Biochemist: The target is an ArsR family transcriptional regulator from Euryarchaeota, possibly a single domain of it: MHQRLILQNLPRPHKKDLIEETYWLCDTLGLSSGRDIDNLSTQIILKILENLSGNDGISSEDLGSLLEISQGRVNHHLRNLSRSGMIYRDRRLIHLRGRSLRDSIREIRRDANRIFDELESVADEIDGIIGISGKSEEKSLVIRMKSGIMVQK

The starting nanobody, numbered sequentially along its chain, is: QVQLQESGGGLVMTGGSLRLSCAVSGRTSAVNAVAWFRQAPGKEREFVSGMLLSFGRTYSADSVKDRFTISRDKTKNTVYLQMNSLKPEDTAVYYCAANRLYSSSGLFSPDAVDYWGQGTQVTVSS

In silico complex, binder last:
């Protein structure tokens, strides 16, 4: 399965609150959309967080029952969460990637760092082909924020 | 298919105490938050205190946070509002409310409420 992560630069909530910060986290990771008026990806994350300390995971059937939604809708959001690197499935149970939300984010950061290492290597190879090796490292490109830069993998 | 039944309202003197109860029945596992709202005559329904059931986190309006305490008895599926140091301005119909989902900015807004109780009258006399 190819990992896909879309990062958004969103302002932090002005309150330190469990629910508001979880919504911000999921929105920032591109897991919530305007088409999902119930923000089901965020609701799923909150359900996983309810029992994190001793949790053996939660089944998709239980998620459907607790959220009162179809299995098709549950599985759609589970696929998106899995592609982001936030969760995985083991023996029909859904788990956070790490032992905590923080550790899960750290693992996603490690995934992204590996991608950027490859991007830098390929960019260096391209520079070499066009005869700019070494010179491009002495010049900095200032990326202006007229249009955003999206990272996808 | 969630039902909420309030009890414990009544008449009390200024400075007195009451404990309101909200019994939650039906599909109780689908309820993520319970809150108390109140409505005084001629005023809009306002948030009083609320609880995220699984996380145990509580919230209270500034006007009551040092006098009212929300709590839960998991074994009875019952949420309580302990009201101390009551004042005449606390006179209102008190409503139990329940949310099915964790709402972002309106968790304790009347618009975010999925289920309402019938209400119980609290009257604080001077």
């Amino acid at each position: 399965m190819h990992q896909r992560l879309i990062l958004q630069n969103l302002p932090r909530p002005h309150k330190k609150d469990l629910i508001e910060e979880t919504y911000w986290l999921c929105d920032t990771l591109g897991l919530s959309s305007g088409r999902d008026i119930d923000n089901l990806s965020t609701q799923i994350i909150l359900k996983i967080l309810e029992n994190l300390s001793g949790n053996d995971g939660i089944s998709s059937e239980d998620l459907g029952s607790l959220l009162e939604i179809s299995q098709g809708r549950v599985n759609h959001h589970l696929r998106n969460l899995s592609r982001s690197g936030m969760i995985y499935r083991d023996r029909r149970l859904i788990h956070l990637r790490g032992r905590s939300l923080r550790d899960s984010i750290r693992e996603i950061r490690r995934d992204a760092n590996r991608i950027f290492d490859e991007l830098e290597s390929v960019a260096d190879e391209i520079d070499g082909i066009i005869g700019i090796s070494g010179k491009s490292e002495e010049k900095s490109l200032v990326i202006r924020m007229k249009s955003g830069i999206m990272v996808q993998k | 298919q969630v039902q909420l039944q309030e009890s414990g309202g009544g008449l009390v003197m200024t400075g007195g105490s009451l404990r309101l109860s909200c019994a939650v029945s039906g599909r109780t596992s689908a309820v993520n938050a319970v809150a108390w709202f109140r409505q005084a005559p001629g005023k809009e329904r306002e948030f009083v205190s609320g609880m995220l059931l699984s996380f145990g986190r509580t919230y209270s309006a500034d006007s009551v946070k040092d006098r009212f305490t929300i709590s839960r008895d998991k074994t009875k599926n019952t949420v309580y509002l302990q009201m101390n140091s009551l004042k005449p301005e606390d006179t209102a119909v008190y409503y139990c409310a329940a949310n099915r989902l964790y709402s972002s900015s309106g968790l304790f807004s009347p618009d975010a409420v999925d289920y309402w109780g019938q209400g119980t009258q609290v009257t604080v006399s001077s």

Structural biologist: All the structures and effects on binding here come from computer modelling, and none is measured.

Biochemist: What does A30I do in the nanobody's CDR1?

Structural biologist: It is computed to be favorable. Alanine rests against E68, in a loop of the target, and isoleucine keeps the same partner. Glutamate has a nonpolar stem beneath its charged tip, which the larger side chain may cover more fully. A30I enters the working design.

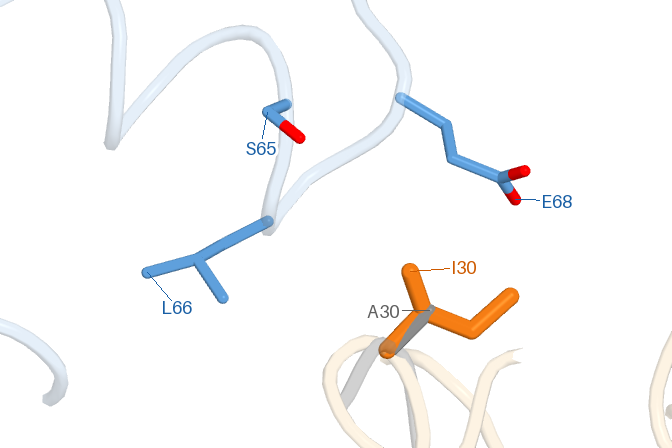
A30I beside target S65, L66 and E68, with the old side chain gray, the new one orange and target residues blue. The close-ups each come from a single predicted structure, whose polar contacts are dashed; the description keeps to bonds found in a majority of the models.

Biochemist: And S103L, in CDR3?

Structural biologist: That swap is computed to be strongly unfavorable. Serine only grazes the target's I19, and leucine gets no more out of it. The neighboring nanobody residue, S104, settles against target I19 and E20, while the nanobody's R100 loses its salt bridge to target E68. I infer that the loop shifts to accommodate the leucine. We keep serine.

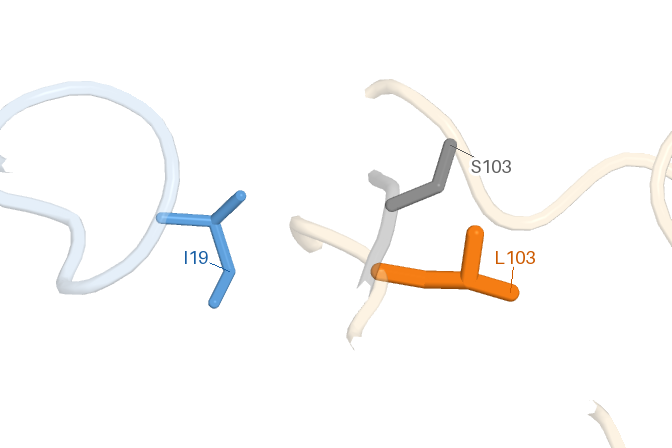
S103L with the target's I19.

Biochemist: What about an aromatic ring there, S103F?

Structural biologist: Again the effect is computed to be strongly unfavorable. Phenylalanine also just skims the target's I19, and this time no salt bridge is lost, so the contacts don't explain the penalty. Both replacements are bulky and hydrophobic, which suggests the loop needs something small or polar at 103.

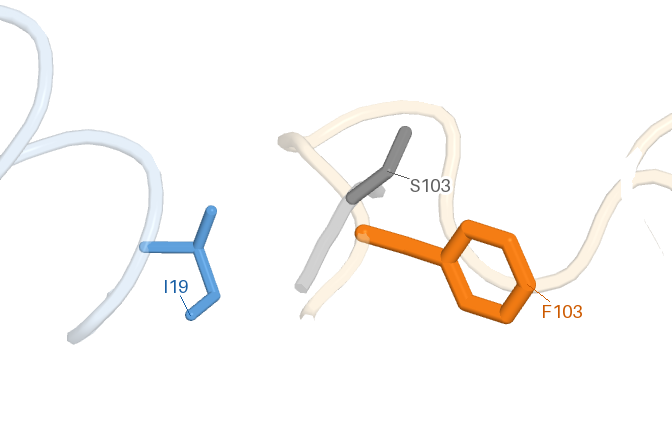
S103F shown against target I19.

Biochemist: How does S104T, one residue along, compare with the working design?

Structural biologist: It is computed to be neutral. Serine lies at the fringe of target D17, I19 and E20, whereas threonine, with its extra methyl group, makes firmer contact with I19. That brings no evident benefit, so S104 stays.

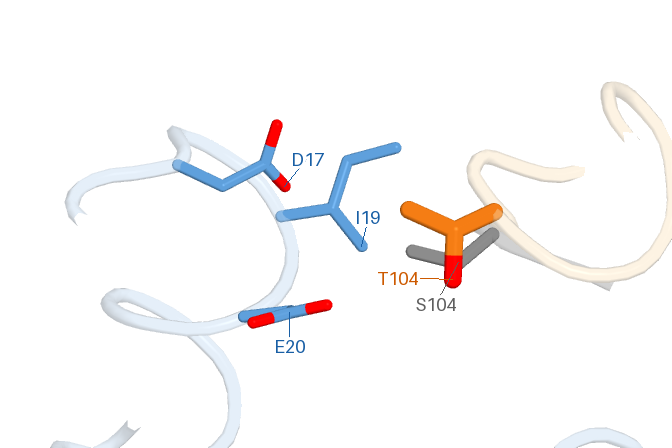
S104T near target D17, I19 and E20.

Biochemist: What happens with R57V in CDR2?

Structural biologist: This variant is computed to be favorable. Arginine brushes the target's K16 and D17, and valine instead lightly touches L18, in a target helix. Such faint contacts leave the cause uncertain. Removing a flexible positive side chain from beside a lysine may help, as may placing a compact hydrophobic one near a leucine. The working design now carries A30I/R57V.

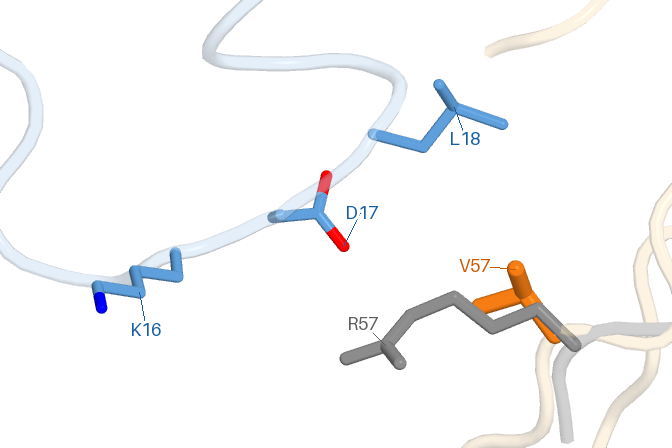
R57V alongside target K16, D17 and L18.

Biochemist: Back in CDR1, what is the result of N32Y?

Structural biologist: It is computed to be unfavorable, by a large margin. Asparagine hydrogen-bonds to the target's K47. Tyrosine gives up that bond, lies against K47 and L67, and hydrogen-bonds to the backbone of target L66. Nanobody R100 and Y102 also gain contact with target E68 and E50, respectively. Despite these additions, the ring may be too large for the site, and we retain asparagine.

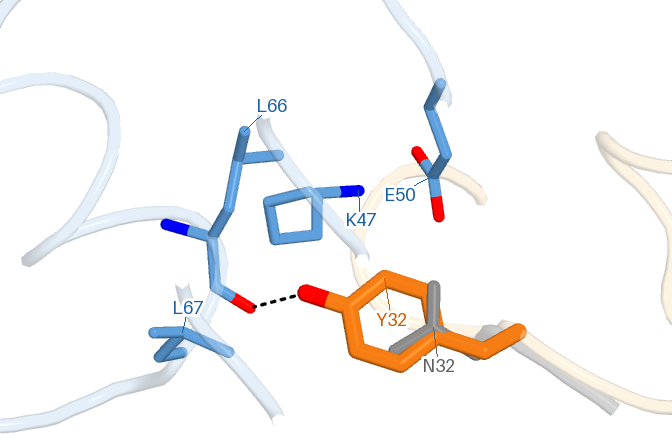
N32Y among target K47, E50, L66 and L67.

Biochemist: Where does Y59F, in CDR2, leave us?

Structural biologist: The swap is computed to be unfavorable, so tyrosine remains. It both leans on and hydrogen-bonds to D17, in a target loop. Phenylalanine lacks the hydroxyl, loses the bond and hardly reaches D17. Since the ring is otherwise the same, the hydroxyl is probably what secures this residue to the aspartate.

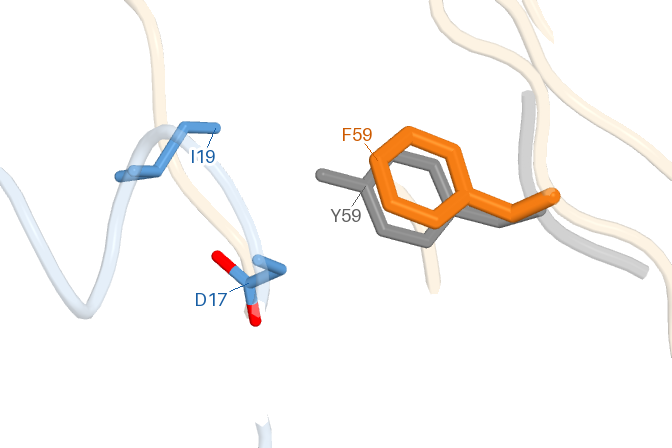
Y59F with target D17 and I19.

Biochemist: And L101F in CDR3?

Structural biologist: That one is computed to make little difference. Leucine sits against the target's D38 and Q43, and phenylalanine keeps both while extending to L40 and L67. There seems to be room for a ring, but the broader contact brings no predicted gain. The working design keeps leucine.

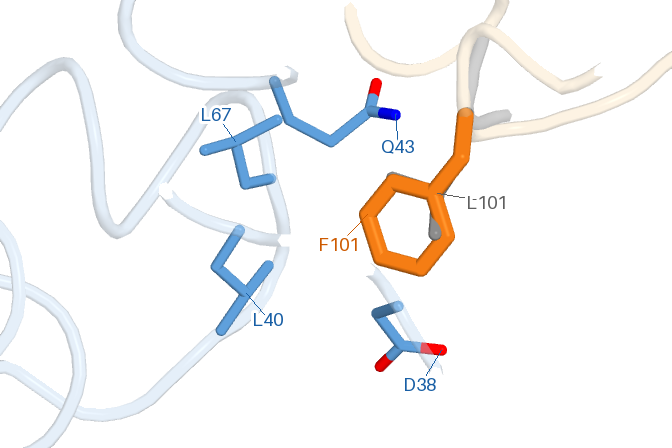
L101F amid target D38, L40, Q43 and L67.

Biochemist: What does S54A do in CDR2?

Structural biologist: It is computed to be neutral and isn't adopted. Serine hydrogen-bonded to the target's E50 in the starting design, but in the working design it simply rests against that residue. Alanine does likewise, so the hydroxyl appears dispensable.

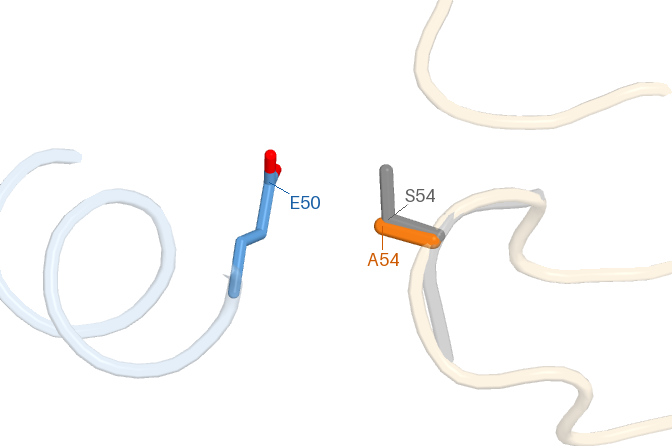
S54A next to target E50.

Biochemist: Suppose position 101 takes a charge, with L101D?

Structural biologist: The outcome is computed to be unfavorable. Leucine's contacts with target D38 and Q43 dwindle to a glancing touch on Q43. Aspartate offers less nonpolar surface and brings a negative charge near D38, and either could hurt. With phenylalanine tolerated, I read this as a site for a sizable hydrophobic residue. Leucine stays.

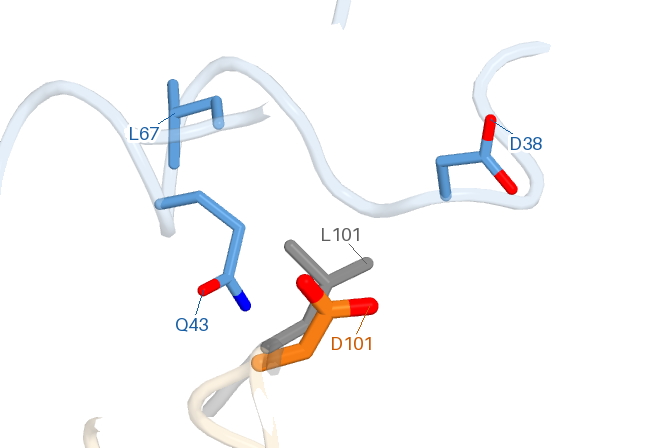
L101D near target D38, Q43 and L67.

Biochemist: How does N32S fare?

Structural biologist: Binding is computed to be essentially unchanged. Serine preserves the hydrogen bond that asparagine makes to the target's K47, and the backbone of nanobody Y102 picks up a bond to target Y23. A small polar side chain seems sufficient at 32, but with no advantage to serine we keep asparagine.

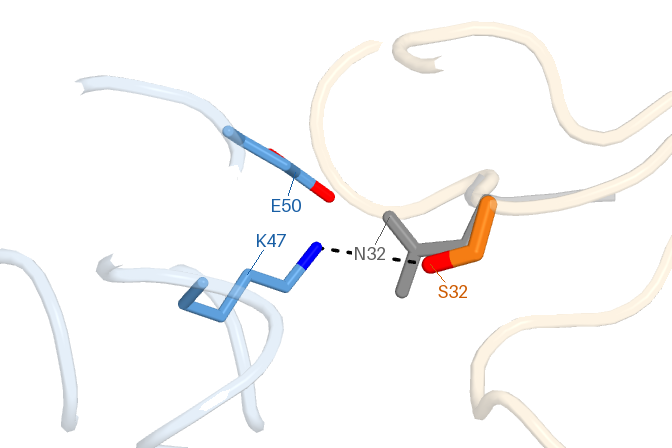
N32S beside target K47 and E50.

Biochemist: What about Y102D, in CDR3?

Structural biologist: It is computed to be strongly unfavorable. Tyrosine nestles against I19, Q43 and L46 on the target's helices, hydrogen-bonds to E50, and bonds through its backbone to Q43. With aspartate, the model cannot place the nanobody reliably, so I can't describe new contacts. Presumably a short acid can't cover that hydrophobic surface and is a poor partner for E50. Y102 is retained.

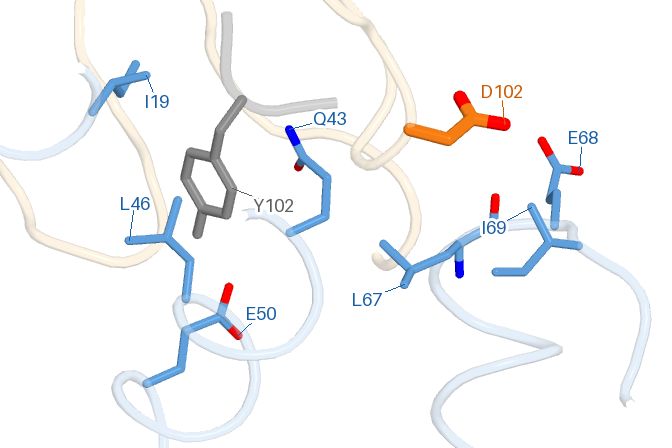
Y102D laid onto the earlier design's pose, with target I19, Q43, L46, E50, L67, E68 and I69.

Biochemist: And F55V in CDR2?

Structural biologist: This too is computed to be unfavorable, and heavily so. Phenylalanine fits against the target's L18, L46, L49 and E50, a helical patch rich in leucine. The valine variant yields no trustworthy binding arrangement. Valine is hydrophobic but much shorter, so the likely lesson is that this patch needs the ring's reach and bulk. We keep F55.

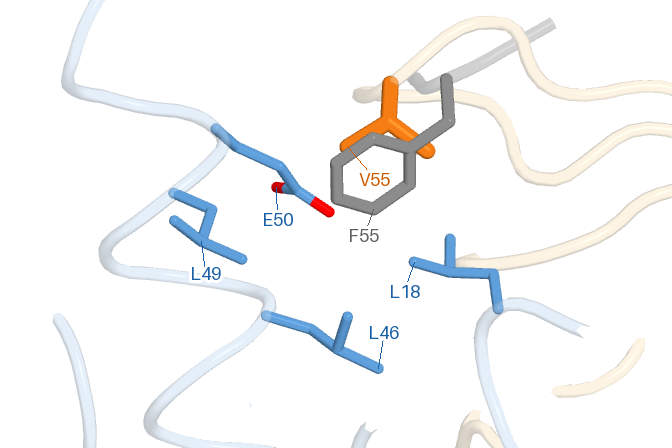
F55V with target L18, L46, L49 and E50.

Biochemist: What comes of a longer side chain at 54, with S54Q?

Structural biologist: The swap is computed to be neutral. Glutamine lies against the target's E50 as serine does, and its amide finds no hydrogen bond to the target. The backbone bond from nanobody Y102 to target Y23 reappears, without a net gain. Serine stays in place.

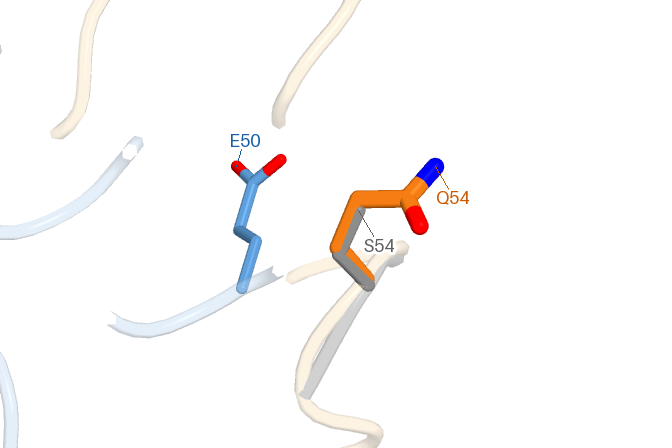
S54Q against target E50.

Biochemist: How about R27K in CDR1?

Structural biologist: It is computed to have no appreciable effect. Arginine forms a salt bridge with the target's E68, and lysine forms one too. Either positive group apparently serves, although this swap doesn't tell us how much the bridge itself is worth. The working design keeps arginine.

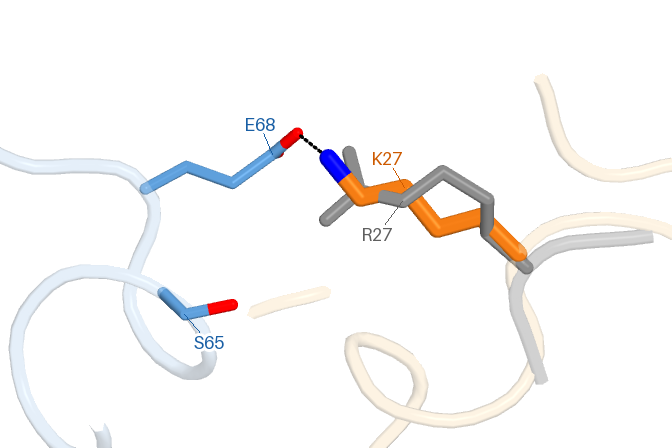
R27K near target S65 and E68.

Biochemist: And a positive charge at 54, S54R?

Structural biologist: That is also computed to be neutral, and we leave it out. Arginine keeps serine's contact with target E50 but forms no salt bridge, and its charge comes close to the target's positive K47. Nanobody Y102 again gains the backbone bond to target Y23. Attraction and repulsion might offset each other, but since alanine and glutamine do equally well, the position may simply be permissive.

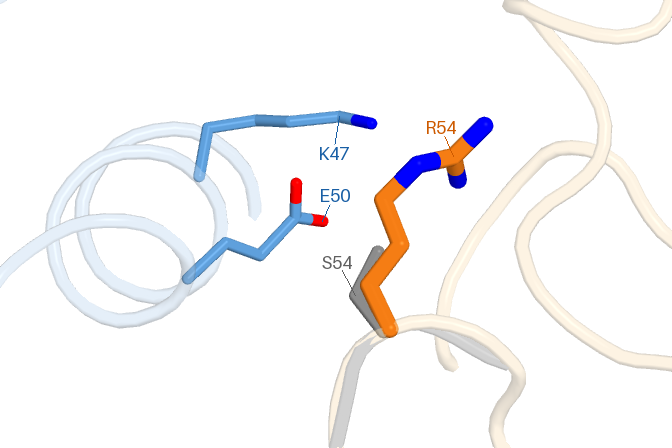
S54R with target K47 and E50.

Biochemist: What is the effect of N32H?

Structural biologist: Histidine there is computed to be unfavorable. It keeps asparagine's hydrogen bond to target K47 and also presses against that lysine, while nanobody Y102 gains its backbone bond to target Y23. So bonding to K47 isn't enough. Serine and asparagine are tolerated, histidine is worse and tyrosine much worse, a pattern that suggests limited space. N32 remains.

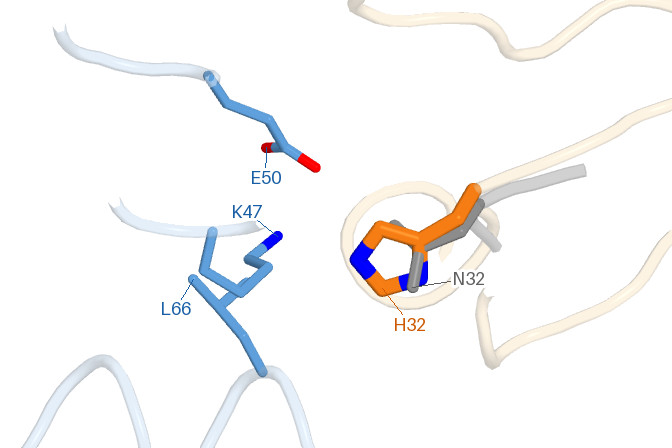
N32H beside target K47, E50 and L66.

Biochemist: What does R100E do in CDR3?

Structural biologist: The reversal is computed to be unfavorable. Arginine's salt bridge with the target's E68 gives way to two negative charges sitting close together. The nanobody's Q1 gains a hydrogen bond to E68, but that evidently doesn't compensate. Lost attraction and added repulsion probably both contribute, and we keep arginine.

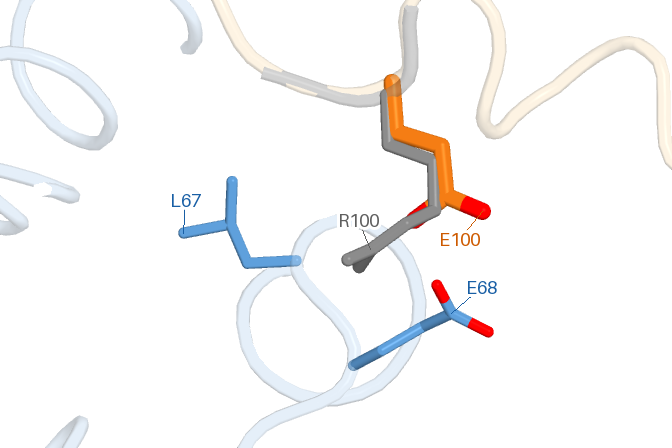
R100E with target L67 and E68.

Biochemist: Which design comes out best overall?

Structural biologist: The one carrying A30I/R57V. It is computed to be far more favorable than the start, and its interface is predicted with confidence. Its sequence is: QVQLQESGGGLVMTGGSLRLSCAVSGRTSIVNAVAWFRQAPGKEREFVSGMLLSFGVTYSADSVKDRFTISRDKTKNTVYLQMNSLKPEDTAVYYCAANRLYSSSGLFSPDAVDYWGQGTQVTVSS

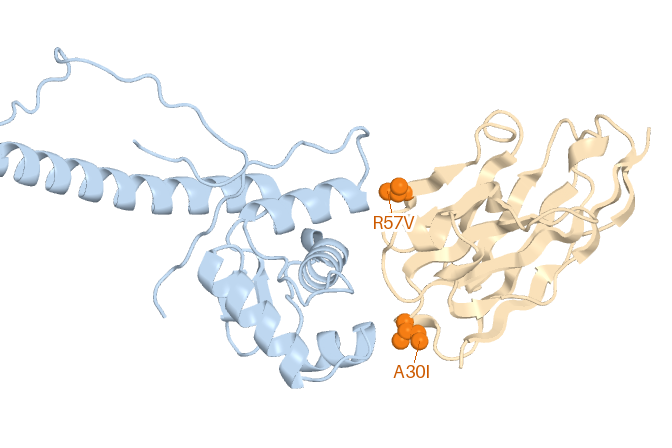
The whole final complex, with the target pale blue, the nanobody pale orange and the side chains changed by A30I/R57V as orange spheres.

Biochemist: So what does this target want from a binder?

Structural biologist: The predictions favor large aromatic residues at nanobody positions 55 and 102, covering the hydrophobic helical surface formed by target L18, I19, L46 and L49, with the tyrosine at 102 also bonding to target E50. Around them, they favor a tyrosine at 59 for target D17, a small hydrogen-bonding residue at 32 for target K47, and leucine or phenylalanine at 101. Target E68 is partnered by arginine at 100 and either arginine or lysine at 27.

The predicted gains come from branched hydrophobic residues, isoleucine at 30 and valine at 57. Position 54 accepts varied side chains, and 104 takes serine or threonine. The changes to avoid are shrinking F55, removing the hydroxyl of Y59, putting rings at 32 or bulky hydrophobic residues at 103, and placing acids at 100, 101 or 102, each of which faces an acidic residue on the target.